Stepwise edits to a nanobody modelled against a bacterial heme-binding protein

The target was a bacterial heme-binding protein, or possibly one domain of it. The site was a mostly helical surface formed by stretches near the two ends of the chain.

Target sequence: MTEKLSTEIVNGAIEYALTVTKIHYDNKPMSIAICDAQGFLLAFIRKEHVKLLTIELTQHKAYTSARMGCTTRDFLHRLQKENLEINFFADKKFTALPGGIPLINKHNQCIGAVAVGGISSEGDHQVAEMVATHILNSIKE

Starting binder, a 115-residue nanobody: QVQLVESGGALVQPGGSLRLSCAASGFTYKITLARWYRQAPGKEREWVAGMIVEDGLTSYEDSVKGRFTISRDDARNTVYLQMNSLKPEDTAVYYCNVLSAESYWGQGTQVTVSS

Predicted starting complex, target first:
């Protein structure tokens, strides 16, 4: 699993995220986190002037998506639909703020996650989703 | 044996036009970004234009907006930079860059804008 997210692929994904944000979101300050399937951080970068909240929050979005196997947007919808509180999941690193996307390969296996923070709920999710698609195009079999 | 081969660089008078080409071959993974950079003598390489291949959306450095256009021909696997209303300040070596899992650079093509 982790060999599919080589350092080169991870660096390319960061490059893709920064370029997409430049083009789609007027180069707005943001941060991006990429983690492996267990939620351990592979890379994190923050742009200048990103809000302090997003630094750890973006990493927690990636972590949550890897552990739950779903987007943090879907996790939020589940909590609301089922009347659950996030603390019921017994993990202090969990967040339900949109912007976390699991990396699900064609065999329905989670190989990691990517997350974006600092744009907006919709922007974070959209950029992270585009980055996830880019990563999956880099490892297709 | 990935290859990026730029062509089209030339000496041109101010106000003139050039079209740069970047032919890509030998790539295993999908090209997801196409970008042009330039480097003037004694200066750092700077971003000029970029395209997200998936949706075709483009963006340009402020000094070239309205004068330069990045495009791509999927069938020929070639990226272009149309440069109009050229100024002496545009004199530089122009580099093609693509992202395909990793980032790849061409060797550059010289554009000189001079009387």
């Amino acid at each position: 699993m982790t060999e599919k997210l080589s350092t080169e692929i991870v660096n390319g994904a960061i490059e893709y995220a920064l370029t997409v944000t430049k083009i789609h979101y007027d180069n707005k300050p943001m941060s991006i986190a990429i983690c492996d399937a267990q939620g351990f951080l592979l890379a994190f970068i923050r742009k200048e002037h990103v809000k302090l909240l997003t630094i750890e929050l973006t990493q927690h979005k990636a972590y949550t998506s890897a552990r739950m196997g779903c987007t943090t947007r879907d996790f939020l919808h589940r909590l609301q639909k089922e009347n659950l509180e996030i603390n019921f999941f017994a993990d202090k690193k969990f967040t339900a703020l949109p912007g976390g996307i699991p990396l699900i390969n064609k065999h329905n296996q989670c190989i990691g996650a990517v997350a974006v923070g600092g744009i907006s709920s919709e922007g974070d999710h959209q950029v992270a989703e585009m980055v996830a698609t880019h990563i999956l195009n880099s490892i297709k079999e | 044996q990935v290859q990026l081969v730029e062509s089209g660089g030339a000496l041109v008078q101010p106000g003139g036009s050039l079209r740069l080409s970047c032919a890509a071959s030998g790539f295993t993974y999908k090209i997801t970004l196409a970008r042009w950079y330039r480097q003037a003598p004694g200066k750092e390489r700077e971003w000029v234009a970029g395209m997200i291949v998936e949706d075709g959306l483009t963006s340009y450095e402020d000094s070239v907006k309205g004068r330069f256009t990045i495009s791509r021909d999927d069938a020929r696997n070639t990226v272009y930079l149309q440069m109009n209303s050229l100024k002496p300040e545009d004199t530089a070596v122009y580099y093609c860059n693509v992202l395909s899992a990793e980032s790849y650079w061409g060797q550059g093509t010289q554009v000189t804008v001079s009387s």

All structures were computed, and every binding outcome was a prediction drawn from a modelled interface rather than a measurement. Residues were numbered sequentially along each chain, not by an antibody scheme. At each step a script edited the best design so far, and edits were carried forward only where stated.

Step 1 made S59Y in CDR2, where the serine lay against target I23. The edit likely disfavored complex formation. The tyrosine still met I23 and binder I52 gained target Y16, but binder R35 lost its packing against target E15 and its hydrogen bond to T19, and binder W47 left target K22. Accommodating the ring may have disturbed these other contacts.

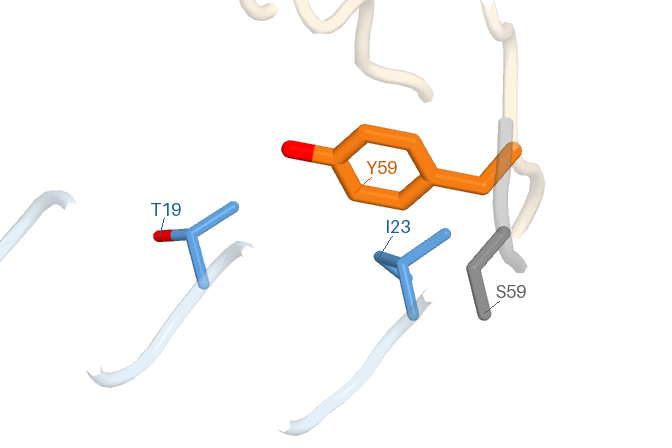
S59Y beside target T19 and I23, with the old side chain in gray, the new one in orange and target residues in blue. The close-ups each come from a single predicted structure, whose polar contacts are dashed; a bond that most other predictions lack is treated as absent in the text.

Step 2 made T32S+N97I+L99V. Binder T32 and L99 both rested on target Y16 and H134, with T32 hydrogen-bonding to H134 and L99 also covering G12, while binder N97 grazed target E15. The edits rendered the binder far less potent in the prediction. No reliable pose emerged. Shortening both side chains on the aromatic pair may have loosened the fit, though no edit was isolated.

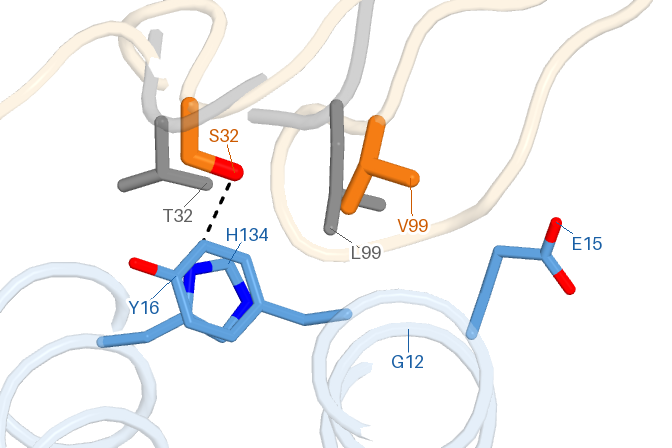
L99V and T32S with target G12, E15, Y16 and H134.

Step 3 made Y29H+I52V+L57K. Binder Y29 had contacted target S138 and I139, I52 had met target V20, I23 and M130, and L57 had met target I23 and H24. The modelled mutant looked like an improvement and became the best design so far. H29 hydrogen-bonded to the S138 backbone and lay against target S138 and K140, V52 kept V20 and I23, and K57 retained the leucine's partners. The new hydrogen bond was a plausible contributor, but the three edits could not be separated.

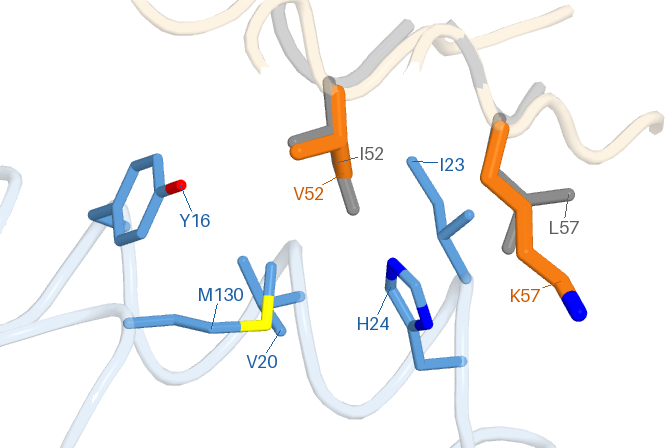
I52V and L57K with target Y16, V20, I23, H24 and M130.

Step 4 made T28Y+S59N+L99E. Binder T28 had brushed target K140, S59 had touched target I23, and L99 had covered target G12, Y16 and H134. Bearing these substitutions, the binder was predicted to bind far less strongly. It could not be placed with confidence. One possible cause was the cost of burying a carboxylate where leucine had been, close to the acidic target E15.

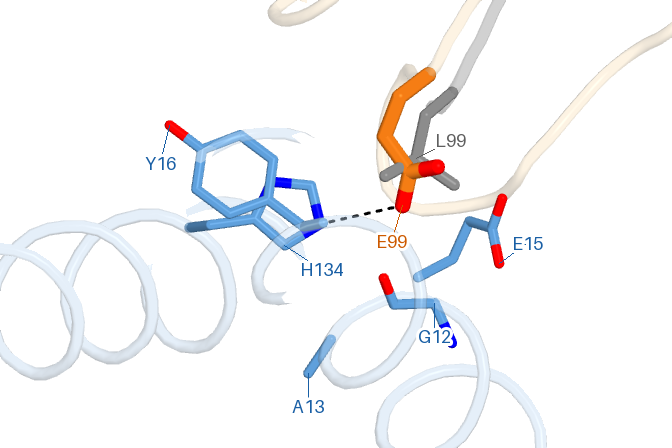
L99E with target G12, A13, E15, Y16 and H134.

Step 5 made R35S+G50Y+S59F. Binder R35 had formed a salt bridge with target E15 and a hydrogen bond with T19, while binder S59 and, marginally, G50 touched target I23. In short, binding was likely far worse. The model gave no dependable complex to inspect. Serine presumably could not replace the arginine's long polar reach, and two new rings may have crowded I23.

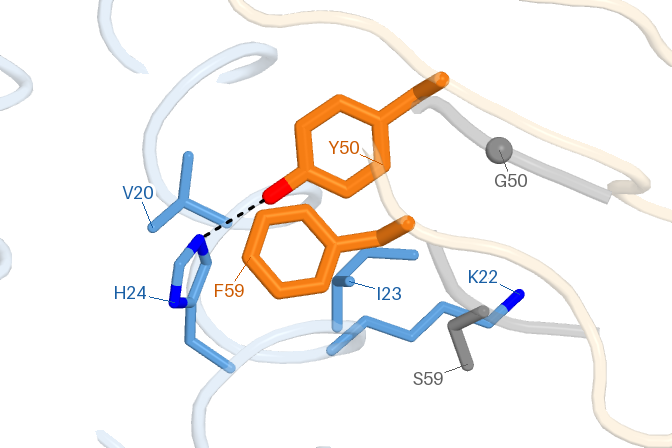
G50Y and S59F with target V20, K22, I23 and H24.

Step 6 made L33Q+G50F+E102K. Binder L33 had sat on target Y16 and T19, G50 had skimmed target I23, and E102 had leaned on target E8. Given these edits, the model expected greatly diminished binding. The pose was again unresolved. A polar amide in place of leucine, or a ring in place of glycine, may have outweighed any attraction between the lysine and E8.

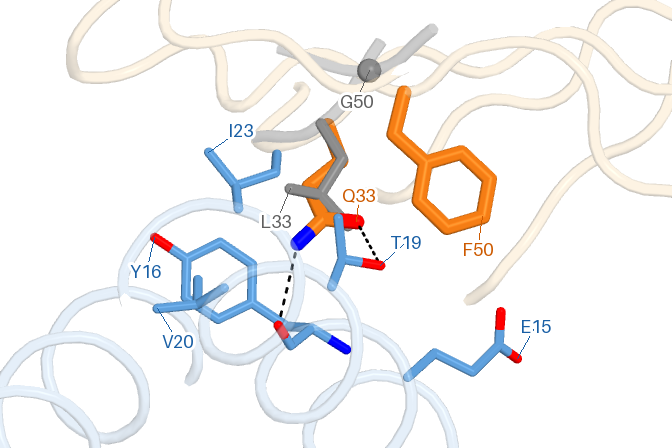
L33Q and G50F with target E15, Y16, T19, V20 and I23.

Step 7 made H29G in CDR1, removing the histidine that bonded to the target S138 backbone and touched K140. The edit likely left complex formation unaffected. Glycine held no lasting contact, and binder V52 lost target V20. The histidine thus seemed dispensable, which weakened its hydrogen bond as an explanation for step 3.

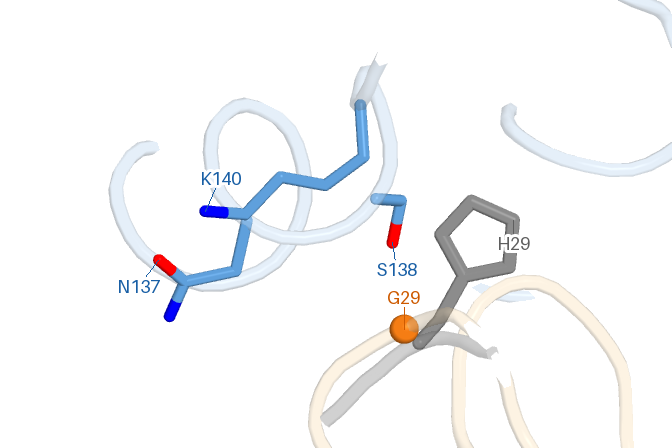
H29G with target N137, S138 and K140.

Step 8 made T58P+S59R+E102R. Binder S59 and, faintly, T58 had touched target I23, and E102 had lain against target E8. The edits rendered the modelled binder neither more nor less potent. P58 stayed marginal. R59 kept I23, hydrogen-bonded to the target K22 backbone and formed a salt bridge with target D26, while R102 formed one with E8. Binder V52 lost target V20. The new ion pairs may have gained little over hydration, or been offset by the other changes.

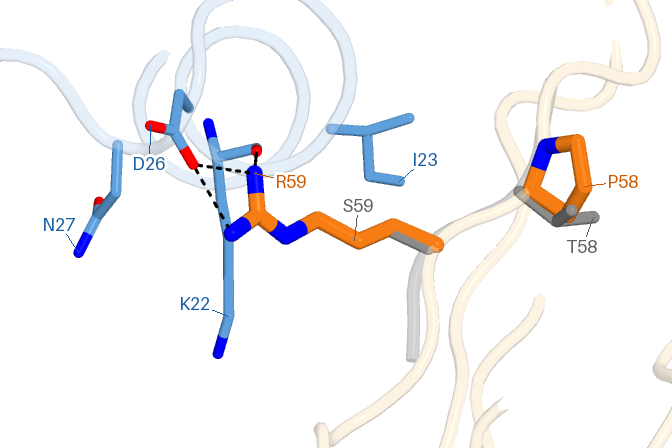
S59R and T58P with target K22, I23, D26 and N27.

Step 9 made N97G+L99M+S103V in CDR3. Binder N97 had grazed target E15, S103 had hydrogen-bonded to it, and L99 had covered target G12, Y16 and H134. In the model, this mutant looked like a large step backward. G97 made no stable contact, M99 kept the leucine's partners and added E15, and V103 touched E15 without a hydrogen bond. Surrounding that carboxylate with nonpolar groups may have been costly, and glycine may have loosened the loop.

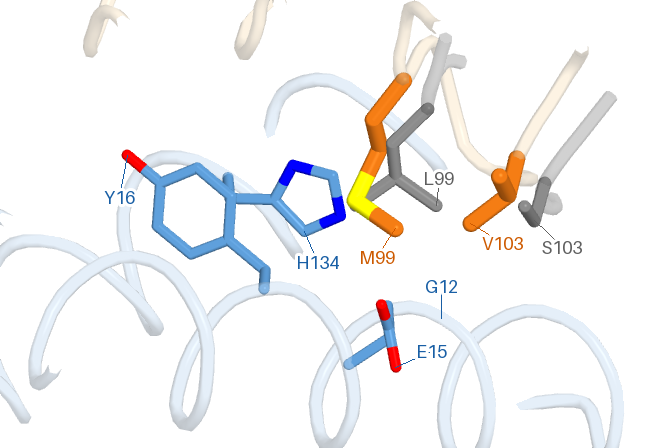
L99M and S103V with target G12, E15, Y16 and H134.

Step 10 made N97R, where the asparagine only just reached target E15. With this substitution, the binder was predicted to bind with about unchanged strength. R97 formed a salt bridge with E15, but binder R35 already paired with that glutamate, so a second positive partner perhaps had little to add.

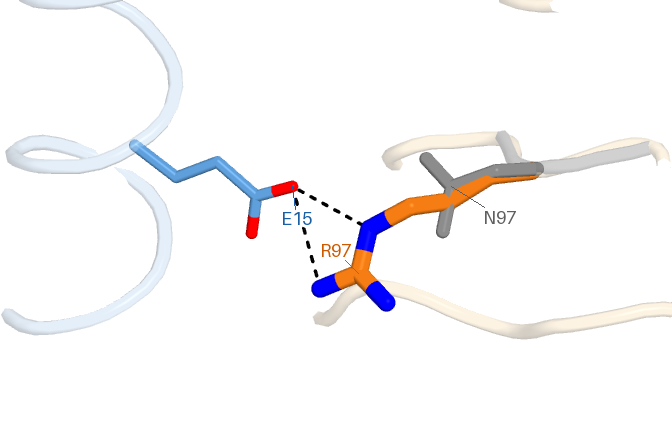
N97R with target E15.

Step 11 made R35Y+V52M+A101N. Binder R35 had engaged target E15 and T19, V52 had rested on target V20 and I23, and A101 on target S138. Put briefly, much worse binding was likely. Y35 hydrogen-bonded to both E15 and T19, M52 added target Y16 and H24, and N101 kept S138. Contacts remained plentiful, so the lost salt bridge was a reasonable suspect, although a poor fit of either other residue was also possible.

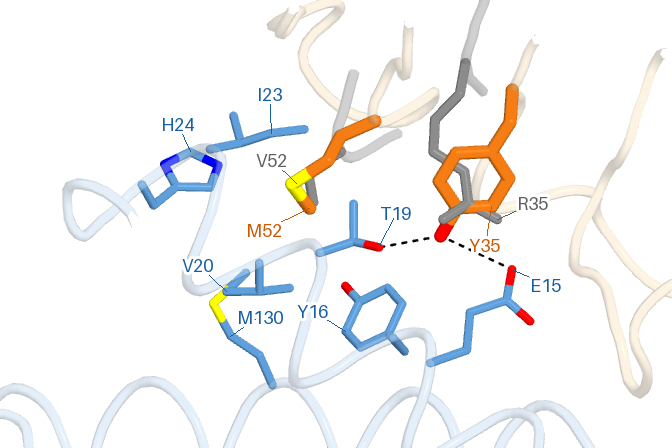
V52M and R35Y with target E15, Y16, T19, V20, I23 and H24.

Step 12 made A101V in CDR3, where the alanine touched target S138. Given this edit, the model expected improved binding, and the variant became the best design so far. The valine kept S138 and also reached target E8 and I9. Its branched, nonpolar side chain probably filled space between the two target helices that alanine had left open.

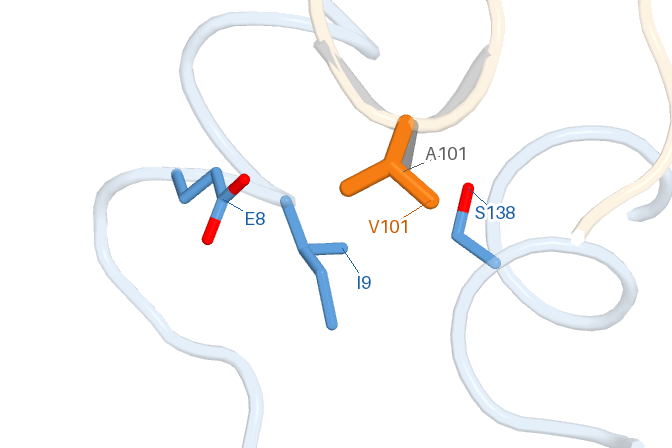
A101V with target E8, I9 and S138.

Step 13 made K30R+L33G+S59Q. Binder K30 had brushed target N137, L33 had sat on target Y16 and T19, and S59 on target I23. The combination likely disfavored complex formation by a wide margin. The binder adopted a different pose, in which R30 had no persistent partner, G33 skimmed I23 and Q59 met target H24. Removing the leucine may have taken away an anchor of the original orientation.

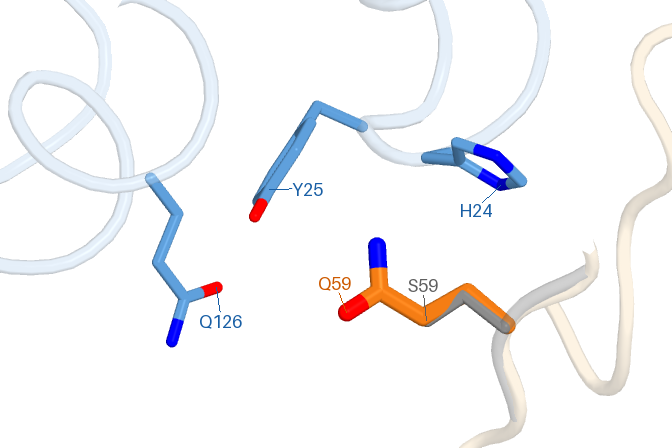
S59Q with target H24, Y25 and Q126, the old binder laid onto the new pose.

Step 14 made G56S at a CDR2 glycine with no lasting target contact. The edit left the binder's predicted potency about where it was. The serine found no partner either, consistent with a position outside the interface.

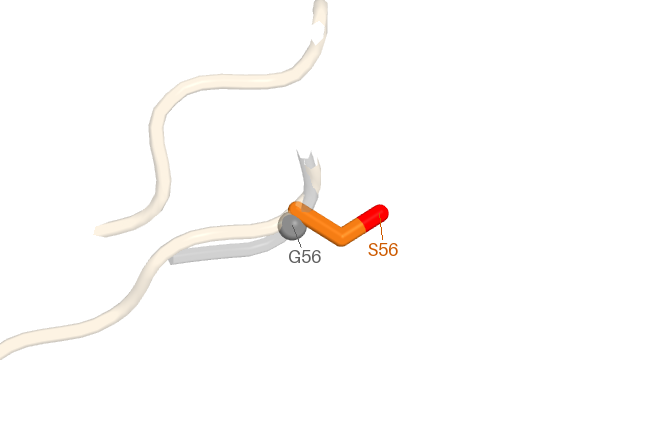
G56S, with no target residue close enough to be drawn.

Step 15 made E54M+G56S+E102R. Binder E54 had lightly touched target Y16, M130 and T133, G56 had no partner, and E102 sat near the like charge of target E8. The modelled mutant looked like an improvement, and all three edits were kept. M54 settled against M130 and T133, R102 formed a salt bridge with E8, and S56 stayed clear of the target. Nonpolar packing and relief of charge repulsion could both have helped. G56S alone and E102R within step 8 had brought no gain, which pointed toward E54M without isolating it.

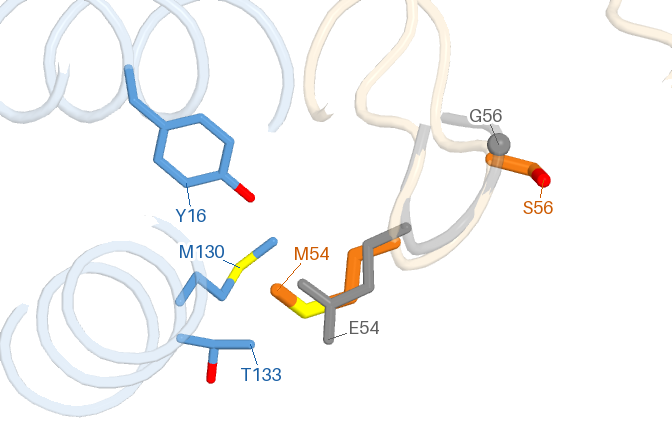
E54M and G56S with target Y16, M130 and T133.

Step 16 made L33S+L99Y+S103N. Both binder leucines had rested on target Y16, with L33 also on T19 and L99 on H134, while binder S103 by now only grazed target E15. Bearing these substitutions, the binder was expected to bind far less strongly. No trustworthy pose was found. A small polar residue at one leucine position and a bulky ring at the other may have spoiled the fit around Y16.

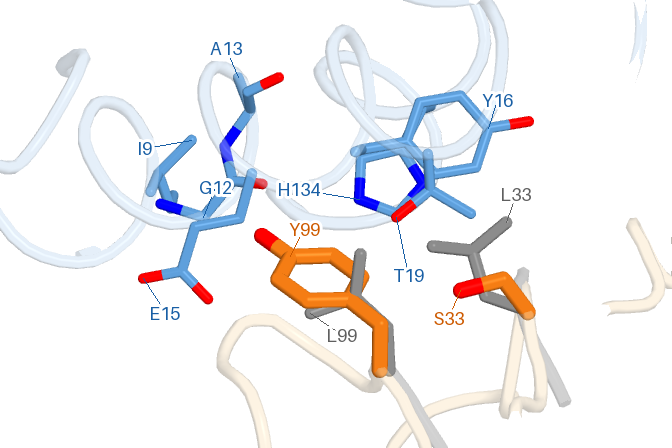
L99Y and L33S with target G12, E15, Y16, T19 and H134.

The best design overall came from step 15 and carried Y29H+I52V+E54M+G56S+L57K+A101V+E102R. Its interface was modelled with confidence, and its predicted binding was far better than that of the starting design.

Final sequence: QVQLVESGGALVQPGGSLRLSCAASGFTHKITLARWYRQAPGKEREWVAGMVVMDSKTSYEDSVKGRFTISRDDARNTVYLQMNSLKPEDTAVYYCNVLSVRSYWGQGTQVTVSS

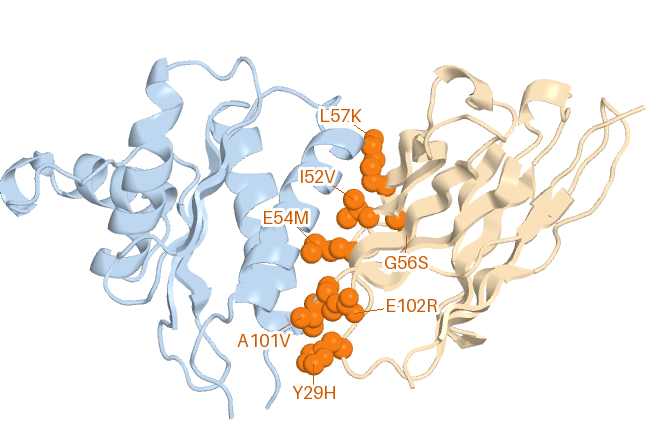
The whole final complex, with the target in pale blue, the binder in pale orange and side chains that differ from the start as orange spheres.

The predictions favored a binder that kept T32, L33 and L99 fitted around target Y16, T19 and H134, with R35 supplying a positive charge to target E15 and a hydrogen bond to T19. Every variant that altered one of these four binder residues fared far worse, although each carried other edits too. Binder W47, V52, D55, K57 and S59 covered the adjoining target V20, K22, I23 and H24. Around this core, the clearest preference was for a compact hydrophobic valine at binder position 101. Methionine at 54, facing target M130, and arginine at 102, facing target E8, were favored as part of a combination.

The predictions argued against replacing the two central leucines, removing the charge at binder position 35, or placing aromatic rings at 59 and, less certainly, 50. Binder positions 29 and 56 tolerated small residues, and extra salt bridges to target E15 or D26 brought no evident gain. Overall, the models favored preserving the core while extending nonpolar packing at its edges.